A phenylalanine lies midway along a largely hydrophobic, helical stretch of the target, a polyhydroxyalkanoic acid system family protein from a Xanthomonadales bacterium. An 81-residue helical minibinder is modelled against this stretch and its polar surroundings. All structures and binding outcomes described here come from computational prediction, not from measurement.

Target sequence: MSSILIIHQHNCSKNEACQRAEHMLDDIANDYNLKIEHDGDGQIYFSGSGIQGEVEINHEEIHISASLGFLMLAFKPIISDKIKNKLEEIF

Starting binder: MIKISDEDFDAFENFAEKNFGDEDLEELEKKEAEDEEEERLLIIAVALLRAFKEAKKKGKSKKEIKAILEKVLDTIFAILN

In silico complex, binder last:
């Protein structure tokens, strides 16, 4: 069951959106020890301690879904806001 | 009675240590909630972080810290019904 669902509009090409999203996730992954997996078709999977999910990038939107572990649920508002703010910075 | 697994505690500890120094906790306490559920989650987050940081400062073991956090959750849920 997904704890966080975010849909964000972008106005760039799918390839550019993917590059920006991958850069964002690589930066986050280094800070929080997340594993990032790319399928090469606008689908990115991430997993780590207490959080896992996926990013789907199409020609118009970025969709982020994430599941949080029990204690991490208390941080849901904080994590959601961090993701939204980062997306607004990048797109 | 709430029990925290090692996996849940390790996730919490990692996130807390990377994201919340003393100044960050003060900023979190100022955060405005959008609805009652978010307000409750933020109250829980602040309470857990304060208890965690105090216990680490006192040199408590992982087992002792988990027990402290379990008590915090039990107390909060008793108040919130």
């Amino acid at each position: 069951m997904s704890s966080i669902l975010i849909i964000h509009q972008h106005n760039c090409s799918k390839n550019e959106a993917c590059q920006r999203a991958e850069h964002m996730l690589d930066d986050i992954a280094n800070d929080y020890n997340l594993k990032i997996e790319h399928d090469g078709d606008g689908q990115i999977y991430f997993s780590g301690s207490g959080i896992q999910g996926e990013v789907e990038i199409n020609h118009e939107e970025i969709h982020i879904s994430a599941s949080l572990g029990f204690l991490m649920l208390a941080f849901k508002p904080i994590i959601s806001d961090k993701i939204k703010n980062k997306l607004e910075e990048i797109f | 009675m709430i029990k925290i697994s090692d996996e849940d505690f390790d996730a919490f500890e990692n996130f807390a240590e990377k994201n919340f120094g003393d100044e960050d906790l003060e900023e979190l306490e100022k955060k405005e909630a959008e609805d009652e559920e978010e307000e409750r989650l933020l109250i829980i987050a602040v309470a857990l972080l304060r208890a965690f940081k105090e216990a680490k400062k006192k040199g408590k073991s992982k087992k002792e810290i988990k027990a402290i956090l379990e008590k915090v959750l039990d107390t909060i849920f008793a108040i919130l019904n």

In the starting model, the binder's first and third helices meet around that phenylalanine, target Phe75. Each round applies a set of substitutions to the parent sequence, the best binder so far, and is compared with it. Because the substitutions arrive together, their individual effects can only be inferred.

## Round 1: positions 18, 27 and 43

Lys18Leu, Glu27Lys and Ile43Lys leave predicted binding essentially unchanged, and the parent stays. In the first helix, Leu18 still rests against target Tyr32 but lacks the lysine's hydrogen bond to the backbone of target Asp31, which suggests that this bond is dispensable. Positions 27 and 43 have no lasting target contact before or after.

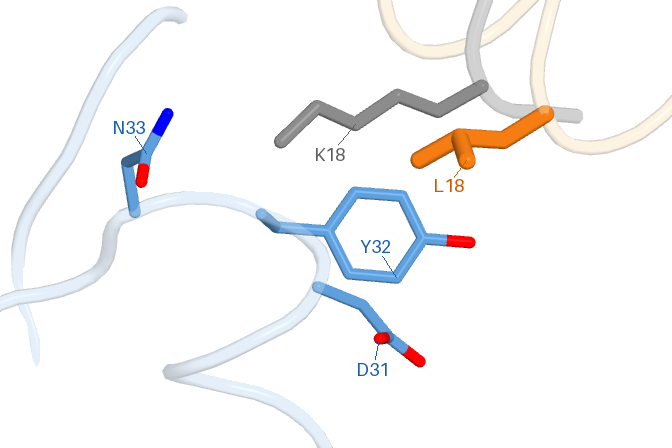
Lys18Leu beside target Asp31, Tyr32 and Asn33, with the old side chain gray, the new one orange and target residues blue. Only one of the repeated predictions is pictured each time, with dashes for its possible hydrogen bonds; a bond that most other predictions lack is treated as absent in the text.

## Round 2: positions 42, 44 and 48

Leu42Ile, Ile44Val and Leu48Trp are predicted to weaken binding greatly. The variant cannot be placed on the target with confidence. In the parent's third helix, Leu42 covers target Pro77 and Ile78, Ile44 meets target Ala74, and Leu48 grazes target Leu71 and Ala74. Altered branching, a shorter side chain and a bulky indole may together spoil this fit.

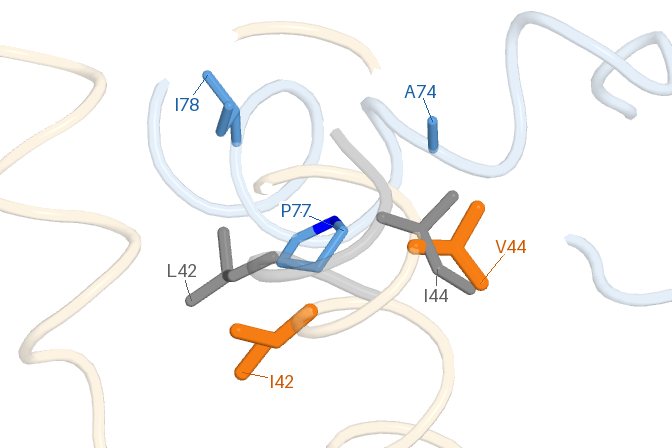
Leu42Ile and Ile44Val near target Ala74, Pro77 and Ile78.

## Round 3: positions 31, 38 and 45

With Lys31Pro, Glu38Ile and Ala45Ser, the design comes out behind in the prediction. Proline removes the binder loop's salt bridge to target Asp81. Ile38 keeps contact with target Pro77, and Ser45 with target Ala74 and Phe75, although a hydroxyl probably suits that nonpolar surface less well than alanine's methyl group.

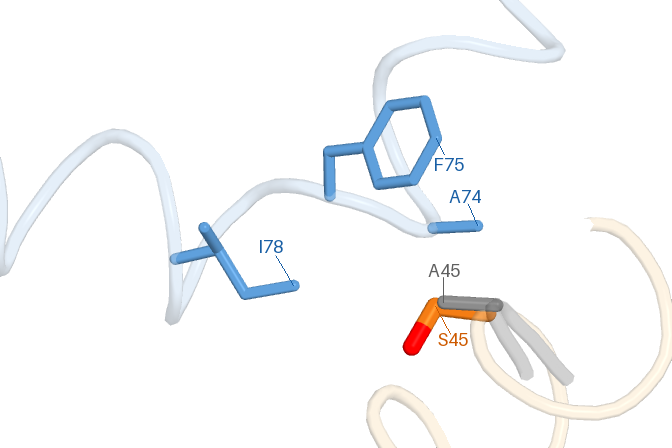
Ala45Ser beside target Ala74, Phe75 and Ile78.

## Round 4: positions 15, 41 and 44

The predicted effect of Phe15Leu, Leu41Thr and Ile44Asp is strongly negative, and no reliable complex emerges. The parent's Phe15 spans target Tyr32, Met72, Phe75 and Ile79, while Leu41 and Ile44 flank target Ala74. Shrinking the first and making the others polar plausibly undermines hydrophobic packing from both helices.

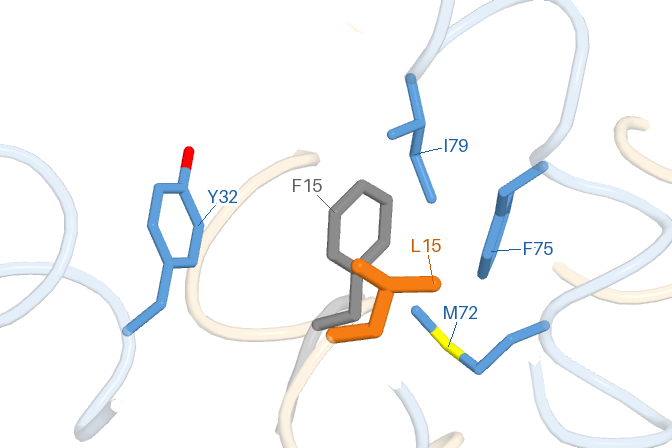
Phe15Leu laid onto the parent's pose, with target Tyr32, Met72, Phe75 and Ile79.

## Round 5: positions 9, 12 and 38

Phe9Glu, Phe12Ala and Glu38Tyr give a design that is far inferior by the score. Its binding mode is uncertain. In the parent, Phe12 lies against target Leu71 and Phe75, a surface alanine is probably too small to cover. Glu9 also puts a charge where phenylalanine brushed Leu71, and Tyr38 adds bulk at a position facing target Pro77.

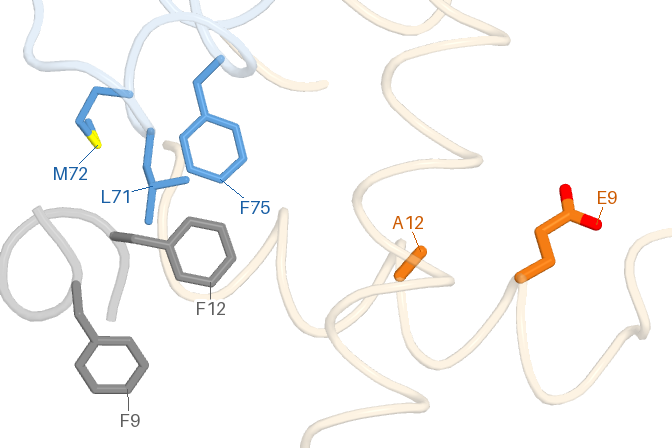
Phe12Ala and Phe9Glu laid onto the parent's pose, with target Leu71, Met72 and Phe75.

## Round 6: positions 14, 31 and 49

Asn14Glu, Lys31Tyr and Leu49Val are predicted to strengthen binding, and the variant becomes the parent sequence. Glu14 hydrogen-bonds to target Asn33, which the asparagine hardly reached. Tyr31 gives up the salt bridge and lays its ring against target Ile78 and Asp81, while Val49 maintains contact with target Phe75. The new interactions may outweigh both that bridge and the lost backbone bond of binder Lys18.

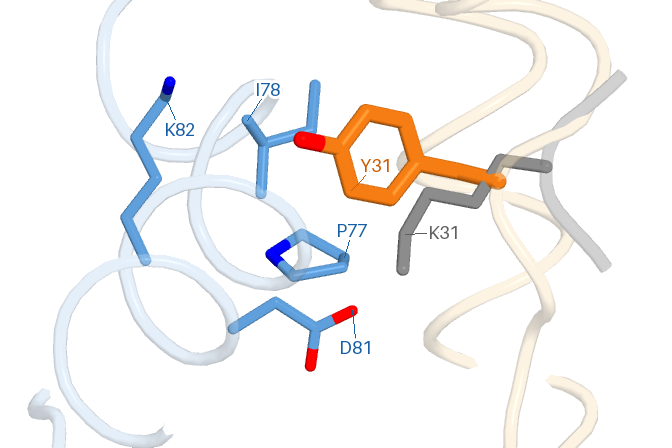
Lys31Tyr among target Pro77, Ile78, Asp81 and Lys82.

## Round 7: positions 7, 10 and 19

Glu7Arg, Asp10Glu and Asn19Asp are expected to hurt considerably. The parent's Asn19 hydrogen-bonds to target Tyr32 and Lys82, but aspartate keeps only the Tyr32 bond, despite a charge that might seem to suit lysine. Positions 7 and 10 lose marginal contact with target Ser49. Binder Phe15 also slips from Tyr32, and binder Tyr31 from target Ile78, so the cost may be spread out.

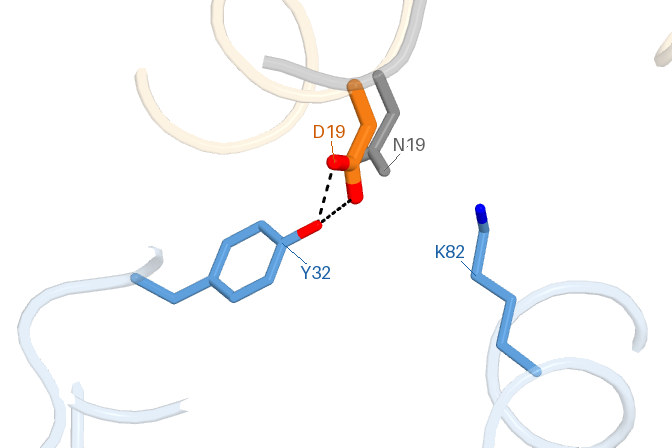
Asn19Asp beside target Tyr32 and Lys82.

## Round 8: positions 11, 28 and 44

Ala11Glu, Leu28Asn and Ile44Leu put the design behind in the prediction. Asn28, in the second helix, loses the leucine's hydrophobic contact with target Ile78. Glu11 reaches target Gly50 as well as Ser49 and Met72, but brings a charge where alanine fitted, possibly at a cost. Leu44 still meets target Ala74.

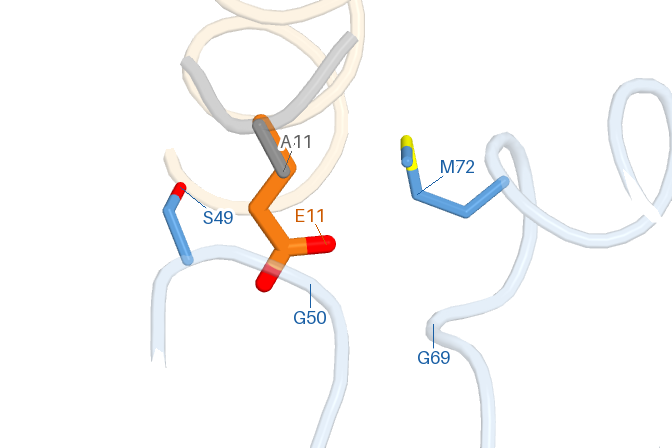
Ala11Glu near target Ser49, Gly50 and Met72.

## Round 9: positions 19, 41 and 45

For Asn19Gly, Leu41Ile and Ala45Ser, the predicted effect is sharply negative. Glycine cannot make the side-chain bonds to target Tyr32 and Lys82. Ile41 retains target Pro77 but loses Ala74 and Lys76, and Ser45 bonds to the Ala74 backbone while leaving target Phe75. A new salt bridge between binder Asp24 and Lys82 apparently cannot compensate.

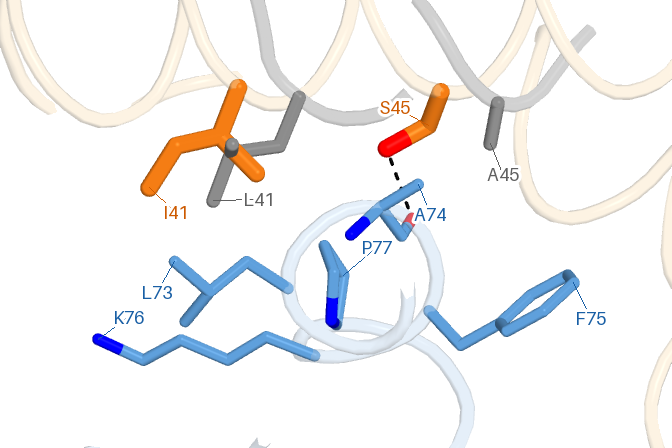
Leu41Ile and Ala45Ser along target Ala74, Phe75, Lys76 and Pro77.

## Round 10: positions 1, 17 and 38

Met1Ser, Glu17Asp and Glu38Asp yield a design superior by the score, and all are carried forward. Asp38 keeps contact with target Pro77 and adds a salt bridge to target Lys76, perhaps because the shorter side chain positions its carboxylate better. Elsewhere, binder Glu34 pairs with target Lys84 and binder Lys18 regains its backbone bond. Positions 1 and 17 have no steady partner on the target, though indirect effects remain possible.

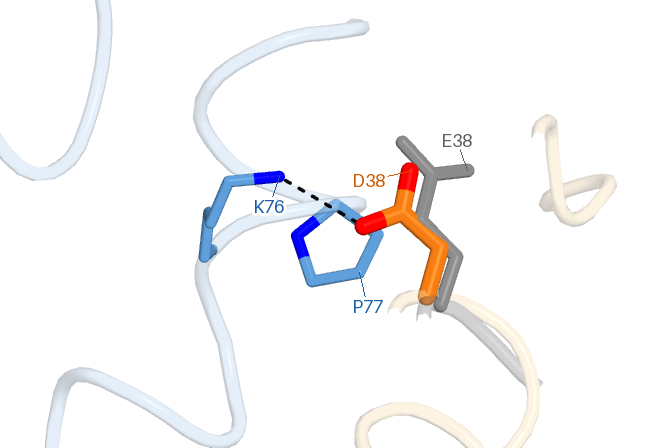
Glu38Asp beside target Lys76 and Pro77.

## Round 11: positions 15, 34 and 48

Phe15Gly, Glu34Gln and Leu48Arg are predicted to weaken binding severely, leaving no trustworthy pose. Glycine removes the ring that sat against target Met72, Phe75 and Ile79, and tends to destabilize helices. Gln34 lacks the charge that paired with target Lys84, while Arg48 introduces one near the nonpolar target residues Leu71 and Ala74.

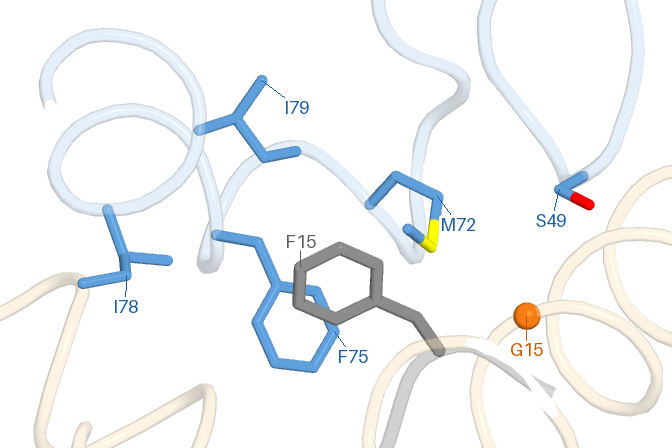
Phe15Gly with target Met72, Phe75, Ile78 and Ile79.

## Round 12: positions 14, 20 and 31

The variant carrying Glu14Arg, Phe20Tyr and Tyr31Asn is inferior by the score. Arg14 lies against target Tyr32 and Asn33 without the glutamate's hydrogen bond. Tyr20 withdraws from target Phe75 and Ile78, perhaps because its hydroxyl is poorly accommodated. Asn31 only skims Ile78, whereas the parent's tyrosine covers it and also hydrogen-bonds to target Lys82.

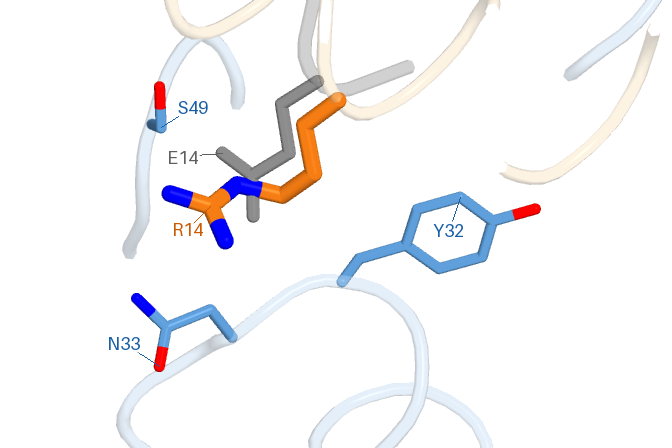
Glu14Arg near target Tyr32, Asn33 and Ser49.

## Round 13: positions 10, 11 and 73

Asp10Asn, Ala11Gln and Leu73Lys fall far behind in the prediction. Gln11 extends to target Gly50, as glutamate did, and Asn10 loses a faint contact with target Ser49. Lys73, in the fourth helix, stays on target Phe70 and bonds to its backbone. These contacts hardly explain so large a drop, although binder Asp8 loses target Leu71 and binder Asn19 packs less against target Tyr32.

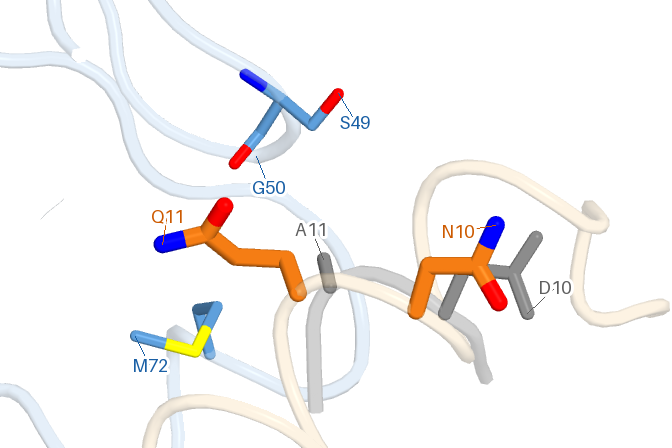
Ala11Gln and Asp10Asn near target Ser49, Gly50 and Met72.

## Round 14: positions 14, 31 and 45

Glu14Tyr, Tyr31Arg and Ala45Leu are expected to hurt substantially. Tyr14 exchanges the bond to target Asn33 for contact with target Tyr32. Arg31 forms a salt bridge to target Asp81 but loses the Lys82 bond. Leu45 still meets target Ala74 and Phe75, yet binder Leu41 and Ile44 both leave Ala74, as though the larger side chain props the helix away.

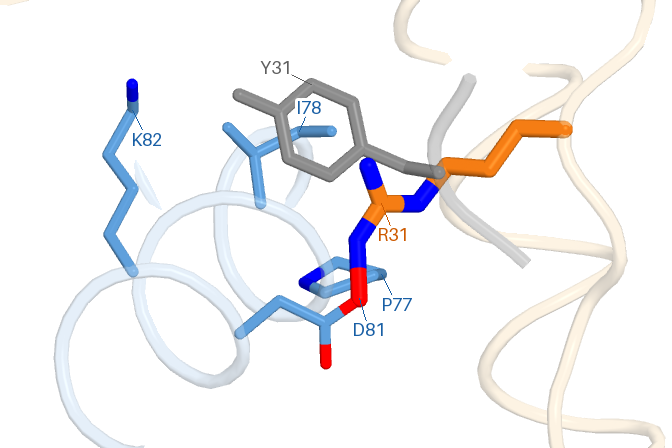
Tyr31Arg among target Pro77, Ile78, Asp81 and Lys82.

## Round 15: positions 2, 14 and 49

Ile2Met, Glu14Lys and Val49Met have a negative predicted effect. The methionines preserve the existing contacts, Met2 with target Phe70 and Met49 with target Phe75. Lys14 loses the hydrogen bond to target Asn33, a plausible source of the decline, even as binder Lys18 trades its backbone bond for a salt bridge with target Asp31.

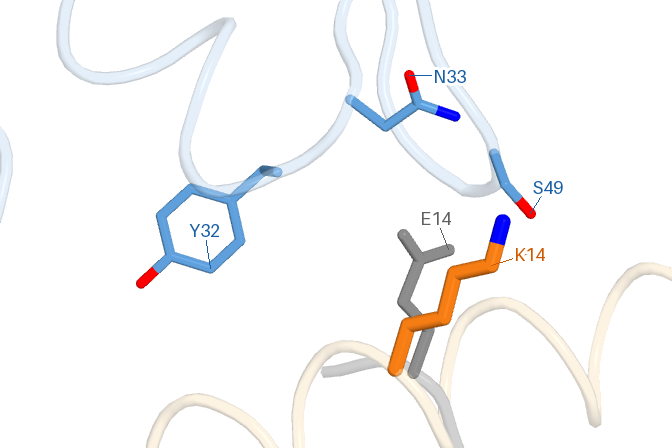
Glu14Lys near target Tyr32, Asn33 and Ser49.

## Round 16: positions 12, 14 and 31

Together, Phe12Met, Glu14Leu and Tyr31Trp are predicted to weaken binding. Met12 retains target Leu71 and Phe75, but Leu14 cannot hydrogen-bond to target Asn33. Trp31 spreads onto target Pro77 while losing the Lys82 bond, and binder Glu34 parts from target Lys84. Wider ring contact seems not to repay these polar losses.

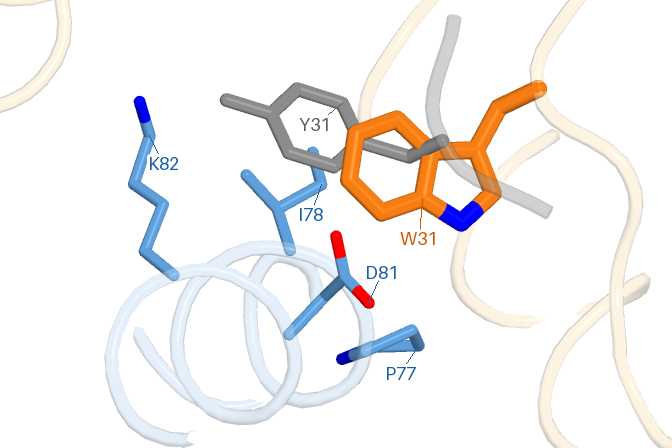
Tyr31Trp among target Pro77, Ile78, Asp81 and Lys82.

## Round 17: positions 12, 31 and 41

Phe12Leu, Tyr31Phe and Leu41Val prove markedly inferior by the score. Leu12 keeps the same target partners with a smaller surface. Phe31 lacks the hydroxyl for target Lys82, and the shorter Val41 no longer reaches target Lys76. The salt bridges of binder Glu34 and Asp38 also disappear, suggesting that this edge of the interface has loosened.

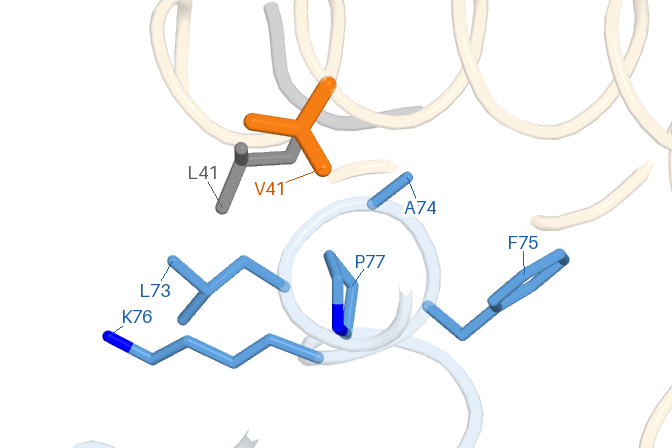
Leu41Val along target Ala74, Phe75, Lys76 and Pro77.

## Round 18: positions 12, 31 and 73

With Phe12Met, Tyr31Leu and Leu73Ile, the design comes out far behind in the prediction. Met12 again touches target Leu71 and Phe75, though a flexible chain may fit less snugly than a ring. Leu31 keeps target Ile78 and Asp81 without bonding to Lys82. Ile73 leaves target Phe70 and only brushes Leu71, possibly weakening that end of the interface.

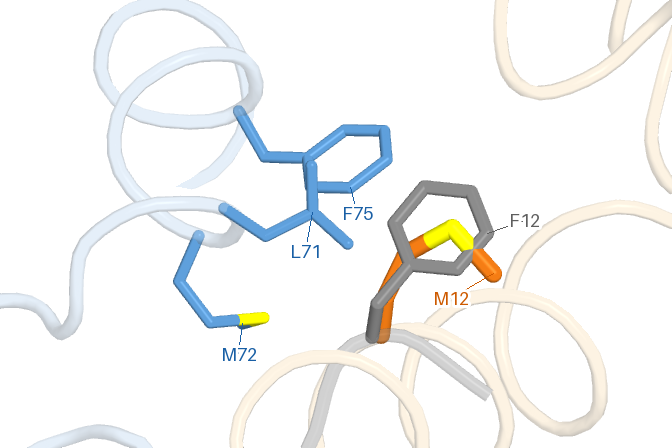
Phe12Met beside target Leu71, Met72 and Phe75.

## Round 19: positions 14, 15 and 41

Glu14Lys, Phe15Leu and Leu41Ile are expected to hurt badly, and the complex cannot be modelled with confidence. Lys14 previously accompanied a milder decline, so suspicion falls on the smaller side chain facing target Met72, Phe75 and Ile79, and on the altered branching beside target Ala74 and Lys76.

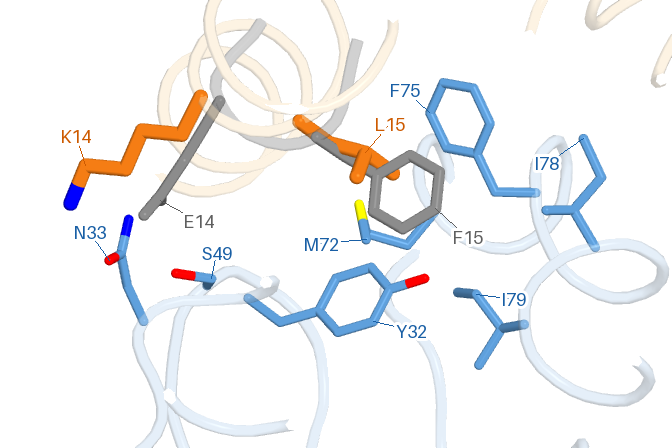
Phe15Leu and Glu14Lys laid onto the parent's pose, with target Asn33, Met72, Phe75 and Ile79.

## The resulting design and the target's preferences

The best design is that of round 10, carrying Met1Ser, Asn14Glu, Glu17Asp, Lys31Tyr, Glu38Asp and Leu49Val. It is far superior to the starting binder by the score, and its interface is predicted with confidence.

Final binder: SIKISDEDFDAFEEFADKNFGDEDLEELEKYEAEDEEDERLLIIAVALVRAFKEAKKKGKSKKEIKAILEKVLDTIFAILN

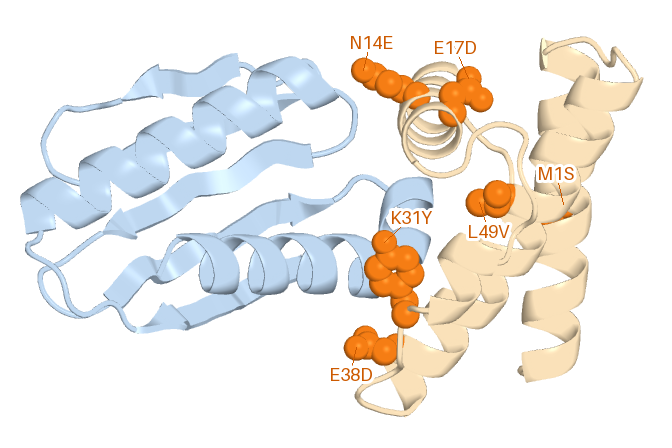
The final complex, with the target pale blue, the binder pale orange and side chains that differ from the start as orange spheres.

The predictions favor a closely fitted hydrophobic core around target Phe75, although no substitution was tested alone. Binder positions 12, 15 and 20 prefer phenylalanine, and every variant replacing Phe15 lacks a confident pose. Leucine suits position 41 against target Ala74, Lys76 and Pro77, while positions 11 and 45 appear to need alanine's small size. Binder Leu28 and Leu42 cover target Ile78, and binder Ile2 and Leu73 cover target Phe70.

At the rim, the predictions favor specific polar partners: binder Glu14 for target Asn33, Asn19 for target Tyr32 and Lys82, and Glu34 and Asp38 for target Lys84 and Lys76, respectively. Binder position 31 does best with tyrosine, which combines ring packing with a hydroxyl for Lys82. The changes to avoid are shrinking the core aromatics, placing β-branched residues at position 41, adding bulk or polarity at positions 11 and 45, and trading the rim's hydrogen bonds for packing alone.